Shaping an antibody Fv against glutaredoxin

A tyrosine stands out at this binding site, set between the two cysteines of the Cys-Pro-Tyr-Cys motif of the target, glutaredoxin.

Target: MAMTKTKELVSSNAVVVFSKTYCPYCTSVKKLLDQLGAKYKVVELDTESDGSEIQTALAEWTGQRTVPNVFIGGKHIGGCDSTTAKHSQGQLVPLLTEAGAV

Starting Fv: VH: EVQLVQSGAEVKKPGSSVKVSCKASGGTFSNFTISWVRQAPGQGLEWMGGIFIMFGLANYAQKFQGRVTITADESTSTAYMELSSLRSEDTAVYYCARHLPDDYVLASWGQGTLVTVSS VL: NFMLTQPHSVSESPGKTVTISCTRSSGSILKSYIYWYQQRPGSAPTTVIYRENERPSGVPDRFSGSIDSSSNSASLTISGLKTEDEADYYCQSYEESRQPTVFGGGTKLTVL

All structures and binding outcomes here are computed, and none is measured. Numbering runs sequentially along each chain. Binder residues are marked heavy or light, and unmarked residues are the target's. Each mutant is compared with the template, the best design so far.

The first mutant has leucine in place of both heavy Thr33 and heavy Phe52, glutamate in place of heavy His99 and glycine in place of light Leu30. The phenylalanine lies against Tyr25, Cys80 and Thr84; the others make little contact. The predicted bond with the target is much stronger. Both new leucines meet Tyr25, the glutamate hydrogen-bonds to it, and the glycine backbone bonds to Arg65. Serving both ring and hydroxyl plausibly suits a tyrosine, though no edit is isolated. This becomes the template.

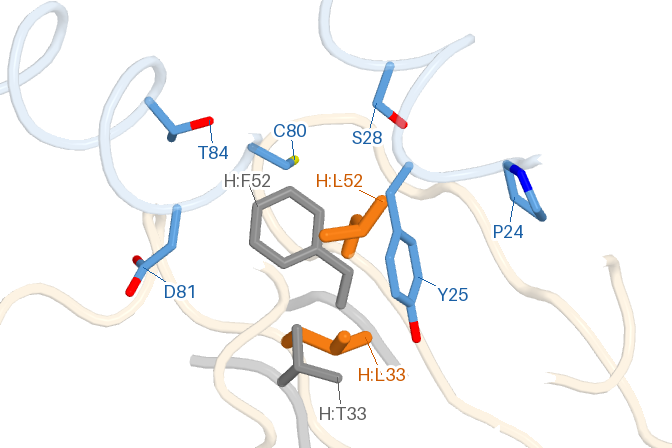
Leucines in place of heavy Phe52 and Thr33 near Tyr25, with old side chains gray, new ones orange and the target blue. Each close-up shows one of several predicted models, with close polar atoms joined by dashes; a bond that most other predictions lack is treated as absent in the text.

Next come isoleucine in place of heavy Leu57, which grazes Pro24 and Ser28, and asparagine in place of light Ser32, whose backbone bonds to Arg65. Predicted affinity goes up, and both edits are kept. The new side chains only brush the target, so the cause is unclear, though light Pro100 now reaches Tyr25.

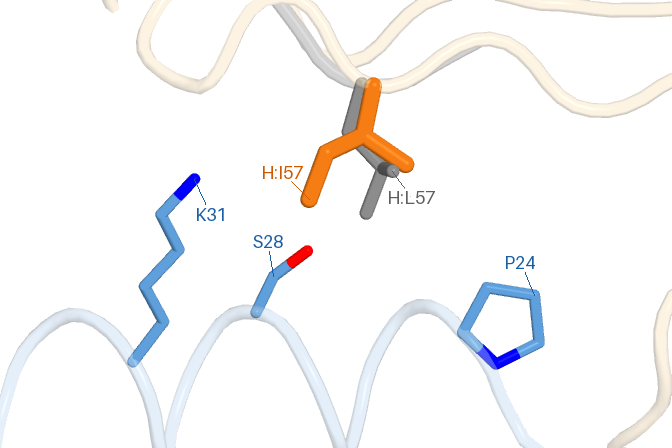
Isoleucine in place of heavy Leu57, near Pro24, Ser28 and Lys31.

Heavy Asp102, in CDR-H3, hydrogen-bonds to the backbone from Gly79 to Ser82, and light Tyr33 to that of Gly63 and Arg65. Proline and serine respectively take their places, while heavy Leu33 and Ile57 revert to threonine and leucine. This mutant is predicted to lose much affinity. No reliable pose emerges, so broken backbone bonds are only a suspected cause.

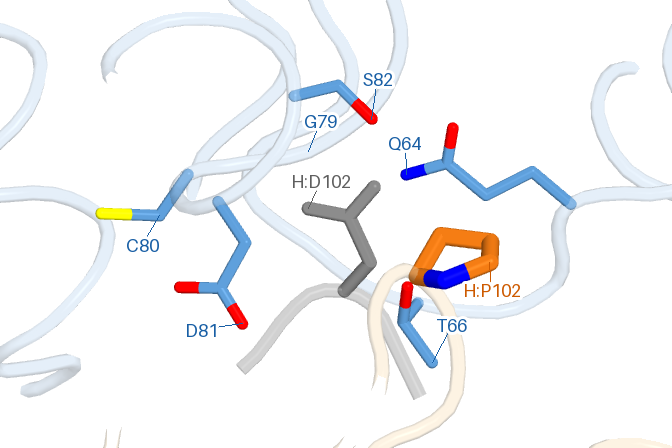
Proline in place of heavy Asp102, near Gly79 to Ser82.

Heavy Asp102 also lies close to the like-charged Asp81. With arginine in its place, the modelled complex is destabilized. Arginine leans on Gln64 and gives up the aspartate's bonds to Gly79 through Ser82. Backbone amides at the start of a helix welcome a carboxylate, which apparently outweighs the repulsion.

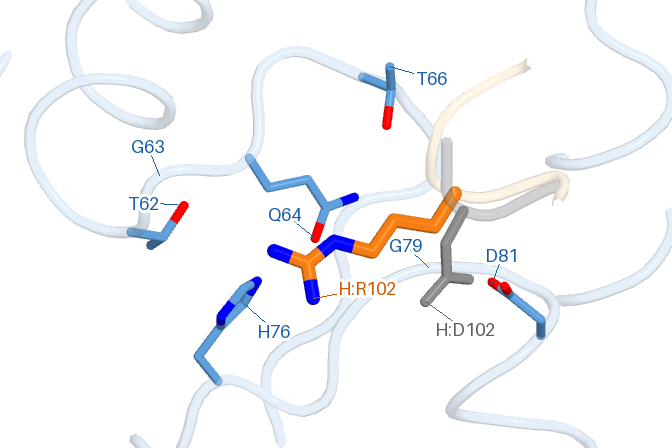
Arginine in place of heavy Asp102, near Gln64 and Asp81.

Now take asparagine in place of heavy Phe55, phenylalanine in place of both heavy Pro101 and Asp102, and histidine in place of light Glu96. Heavy Phe55 covers Ser28, Lys31 and Leu32, the proline meets Tyr25, Cys80 and Asp81, and the glutamate pairs with Lys20. The predicted bond is far weaker than the template's. Without a dependable pose, blame cannot be divided.

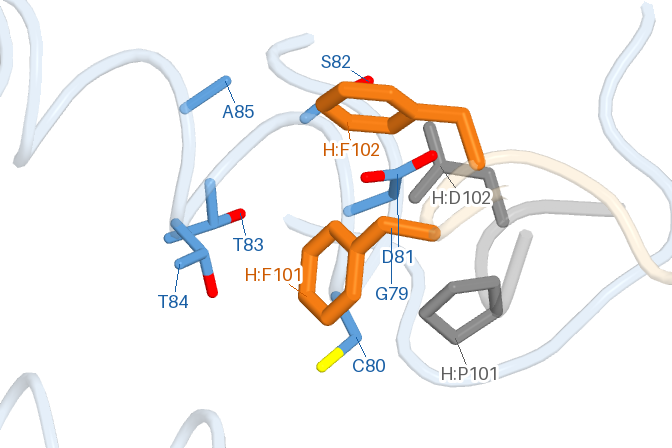
Phenylalanines in place of heavy Asp102 and Pro101, laid onto the template's pose near Gly79 to Ala85.

Another mutant has threonine in place of heavy Phe55, lysine in place of heavy Pro101, and methionine in place of both light Glu96 and light Pro100, a neighbour of Tyr25. Predicted affinity falls steeply. The binder cannot be placed with confidence, perhaps because several contact patches change together.

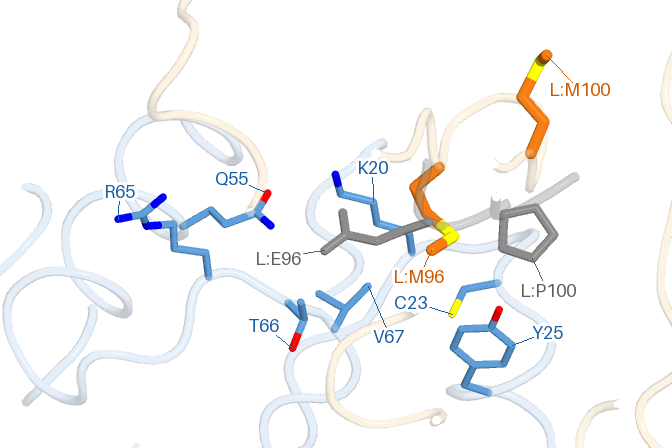
Methionines in place of light Glu96 and Pro100, near Lys20 and Tyr25.

Around Tyr25, consider threonine in place of heavy Leu33, phenylalanine in place of heavy Glu99 and valine in place of light Pro100, along with aspartate in place of light Glu52, which pairs with Arg65. The mutant loses predicted affinity. The salt bridge survives, but valine leaves Tyr25 and phenylalanine cannot hydrogen-bond to it, so a looser hold on that tyrosine is a likely cause.

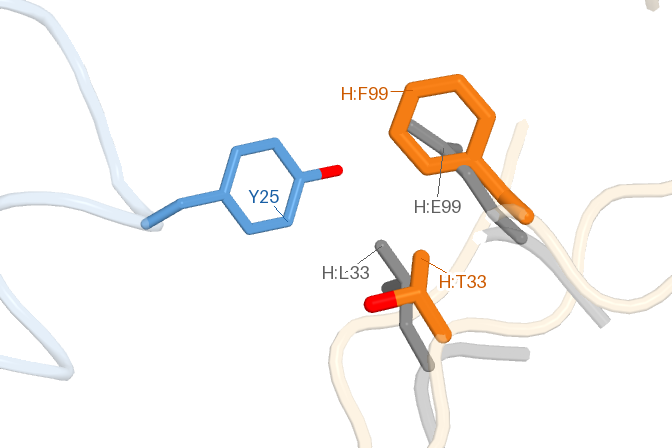
Phenylalanine in place of heavy Glu99 and threonine in place of heavy Leu33, beside Tyr25.

Serine in place of heavy Pro101 changes a residue resting on Tyr25, Cys80 and Asp81. The modelled complex is stabilized, and this becomes the template. Serine still touches Tyr25 and Cys80 and now hydrogen-bonds to both the side chain and backbone of Asp81. Unlike proline, it offers a hydroxyl and an amide hydrogen, which probably suit that acidic residue.

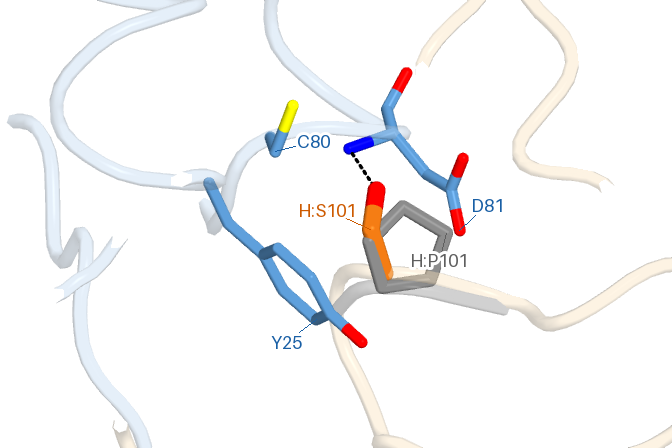
Serine in place of heavy Pro101, near Tyr25, Cys80 and Asp81.

The next mutant has leucine in place of heavy Asp102, at the helix start, and methionine in place of light Pro100, against Tyr25. Its predicted bond is much weaker, with no trustworthy pose. Leucine resembles aspartate in shape but lacks its hydrogen-bonding oxygens, which may contribute.

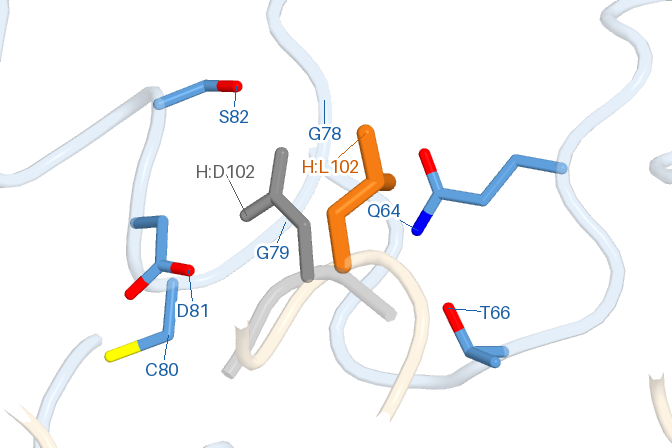
Leucine in place of heavy Asp102, near Gly79 to Ser82.

Aspartate in place of light Asn32, which skims Arg65, comes with histidine in place of light Tyr94, which rests on Thr66. Predicted affinity drops sharply. The aspartate forms no salt bridge, and histidine hardly reaches Thr66. Some heavy-chain contacts also fade, suggesting that the whole binder shifts.

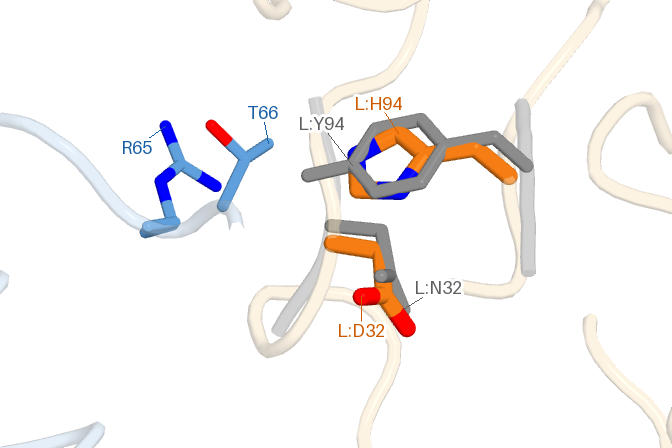
Histidine in place of light Tyr94 and aspartate in place of light Asn32, near Arg65 and Thr66.

Leucine in place of heavy Tyr104 and asparagine in place of light Tyr33 alter other neighbours of Thr66. The heavy tyrosine also meets Tyr25 and bonds to the Val67 backbone. The mutant loses much of its predicted affinity. Leucine keeps only Thr66, and asparagine bonds to Arg65, but the bonds to the target's backbone vanish, probably because shorter side chains cannot reach.

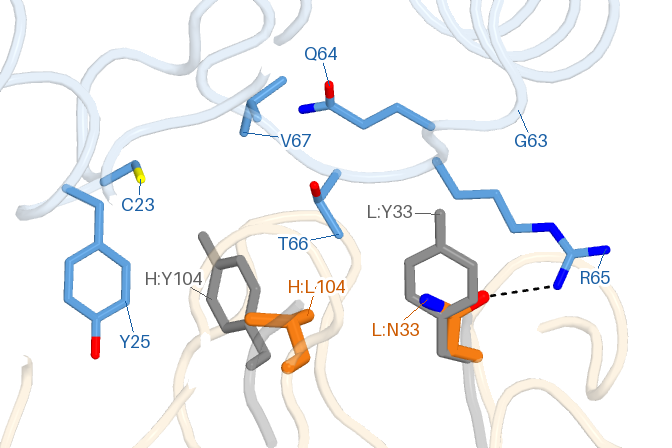
Asparagine in place of light Tyr33 and leucine in place of heavy Tyr104, near Gly63 to Val67.

Phenylalanine in place of heavy Asp102, the partner of Gly79 through Ser82, now appears alone. The modelled complex is greatly destabilized. The ring lies against Gln64, and the residue's own backbone still bonds to Thr66 and Asp81, which points to the missing carboxylate as the cause.

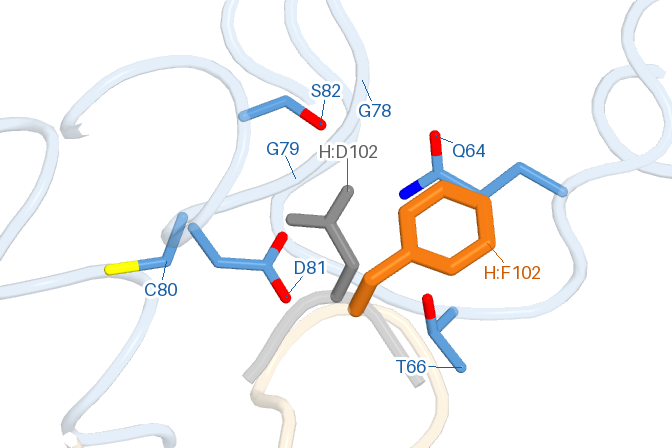
Phenylalanine in place of heavy Asp102, near Gln64 and Gly79 to Ser82.

Glycine in place of heavy Ser101, the partner of Asp81, accompanies edits near Arg65: leucine in place of light Lys31, glutamate in place of light Asn32 and aspartate in place of light Glu52. The predicted bond is far weaker. Glycine keeps only its backbone bond to Asp81, and the Arg65 salt bridge disappears. The new glutamate pairs with Lys20, apparently without making up the difference.

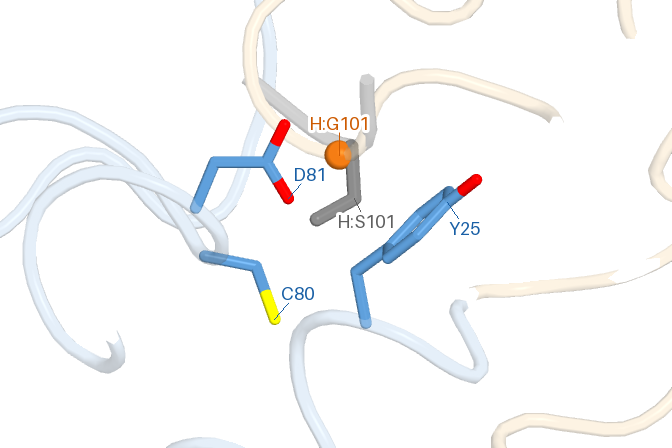
Glycine in place of heavy Ser101, near Tyr25, Cys80 and Asp81.

Heavy Asn31 touches Thr84 and hydrogen-bonds to Ser88. With aspartate in its place, predicted affinity holds about steady, and the template stays. Both contacts persist, presumably because either side chain can accept a hydrogen bond from serine.

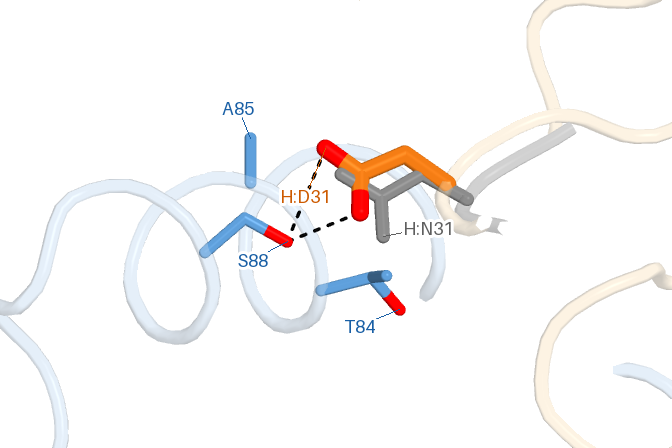
Aspartate in place of heavy Asn31, near Thr84 and Ser88.

Isoleucine in place of heavy Leu100, which grazes Asp81, is paired with tyrosine in place of heavy Asp102 at the helix start. The mutant suffers a large predicted loss of affinity. Isoleucine stays marginal, while tyrosine lies against Gln64 and Gly78 without the aspartate's network, the likelier cause.

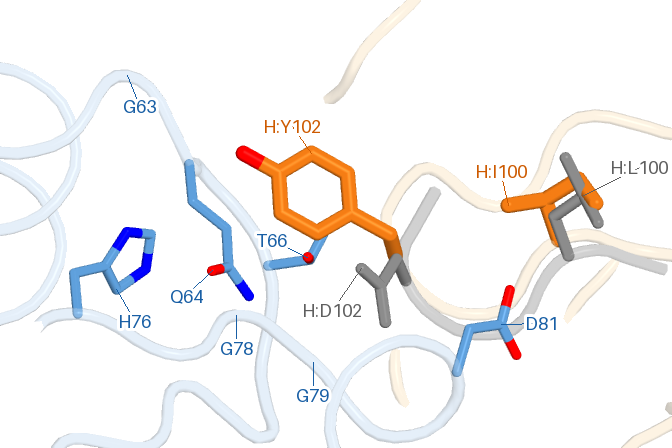
Tyrosine in place of heavy Asp102 and isoleucine in place of heavy Leu100, near Gln64, Gly78 and Asp81.

Proline in place of heavy Ser101 and lysine in place of light Pro100 both change residues touching Tyr25. The modelled complex is strongly destabilized. Proline forfeits the hydrogen bonds to Asp81, and lysine finds no lasting partner. Both probably contribute.

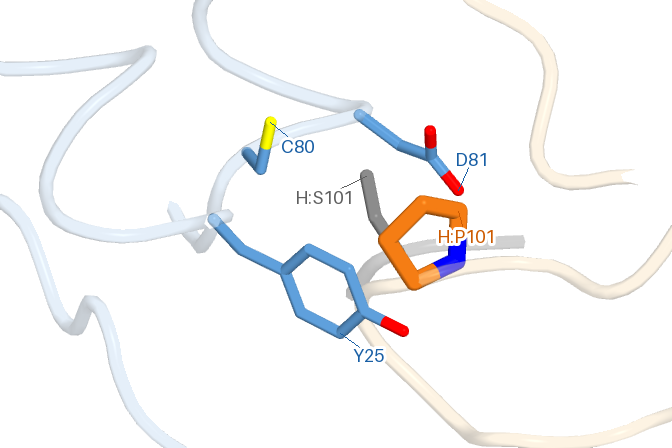
Proline in place of heavy Ser101, near Tyr25, Cys80 and Asp81.

Now consider isoleucine in place of heavy Asp102 and valine in place of light Tyr94, both in contact with Thr66. The predicted bond is much weaker. Isoleucine turns to Gln64, valine loses touch with the target, and light Arg98 and Pro100 lose contacts too, suggesting that both chains loosen.

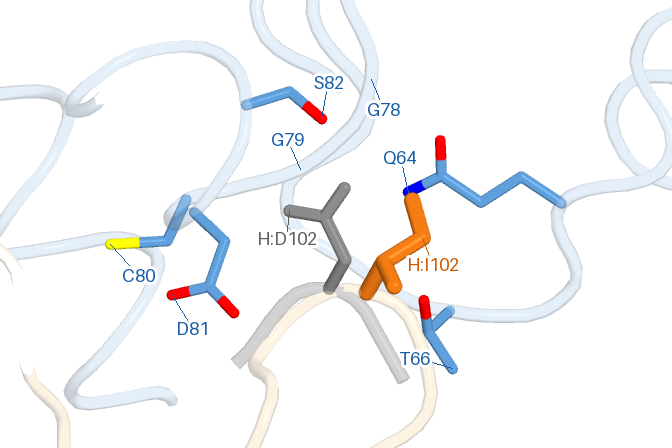
Isoleucine in place of heavy Asp102, near Gln64, Thr66 and Gly79 to Ser82.

Another mutant has asparagine in place of heavy Phe55, aspartate in place of light Gly30, tryptophan in place of light Tyr33 and tyrosine in place of light Glu96. The phenylalanine covers Lys31, Leu32 and Gln35, the glycine and old tyrosine hold Arg65, and the glutamate bonds to Lys20, Gln55 and Val67. Predicted affinity goes far down. Asparagine bonds to Ser28 and aspartate keeps the backbone bond to Arg65, but the new rings make only packing contacts, which probably cannot replace the polar bonds lost.

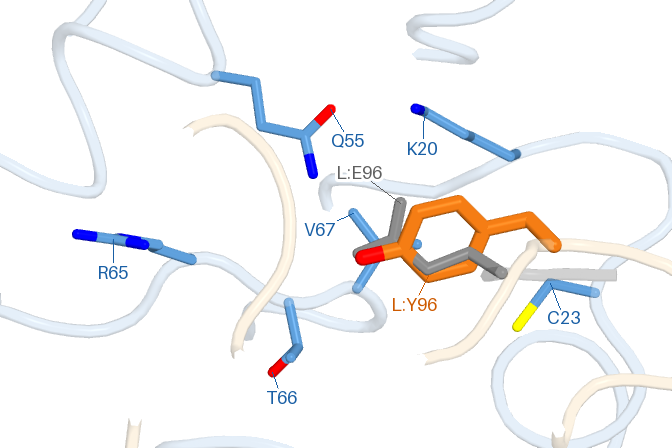
Tyrosine in place of light Glu96, near Lys20, Gln55 and Val67.

The best design overall carries heavy Leu33, Leu52, Ile57, Glu99 and Ser101 with light Gly30 and Asn32. It is predicted to bind far better than the start, with a confidently modelled interface.

Final Fv: VH: EVQLVQSGAEVKKPGSSVKVSCKASGGTFSNFLISWVRQAPGQGLEWMGGILIMFGIANYAQKFQGRVTITADESTSTAYMELSSLRSEDTAVYYCARELSDDYVLASWGQGTLVTVSS VL: NFMLTQPHSVSESPGKTVTISCTRSSGSIGKNYIYWYQQRPGSAPTTVIYRENERPSGVPDRFSGSIDSSSNSASLTISGLKTEDEADYYCQSYEESRQPTVFGGGTKLTVL

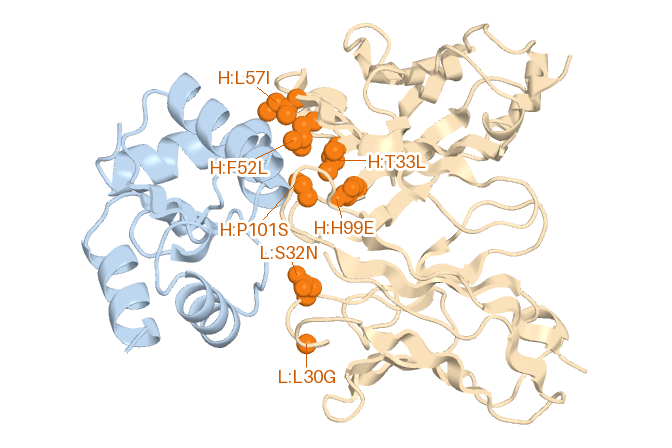
The final complex, target pale blue and binder pale orange, with changed side chains as orange spheres.

The predictions favor, most clearly, aspartate at heavy 102 against Gly79 through Ser82, and beside it a small hydrogen-bond donor, serine at heavy 101, for Asp81. Single edits support both, and show that heavy 31 accepts asparagine or aspartate.

Combined edits suggest surrounding Tyr25 with leucines at heavy 33 and 52, proline at light 100 and a hydrogen-bonding glutamate at heavy 99. They also favor tyrosines at heavy 104, light 33 and light 94 along the Gly63 to Val67 loop, glutamates at light 52 and 96 for Arg65 and Lys20, and nonpolar side chains at heavy 55 and 57 against the helix bearing Lys31. The predictions argue against reversing the charge at heavy 102 merely because Asp81 is near, and against trading side chains that bond to the target's backbone for ones that only fill space.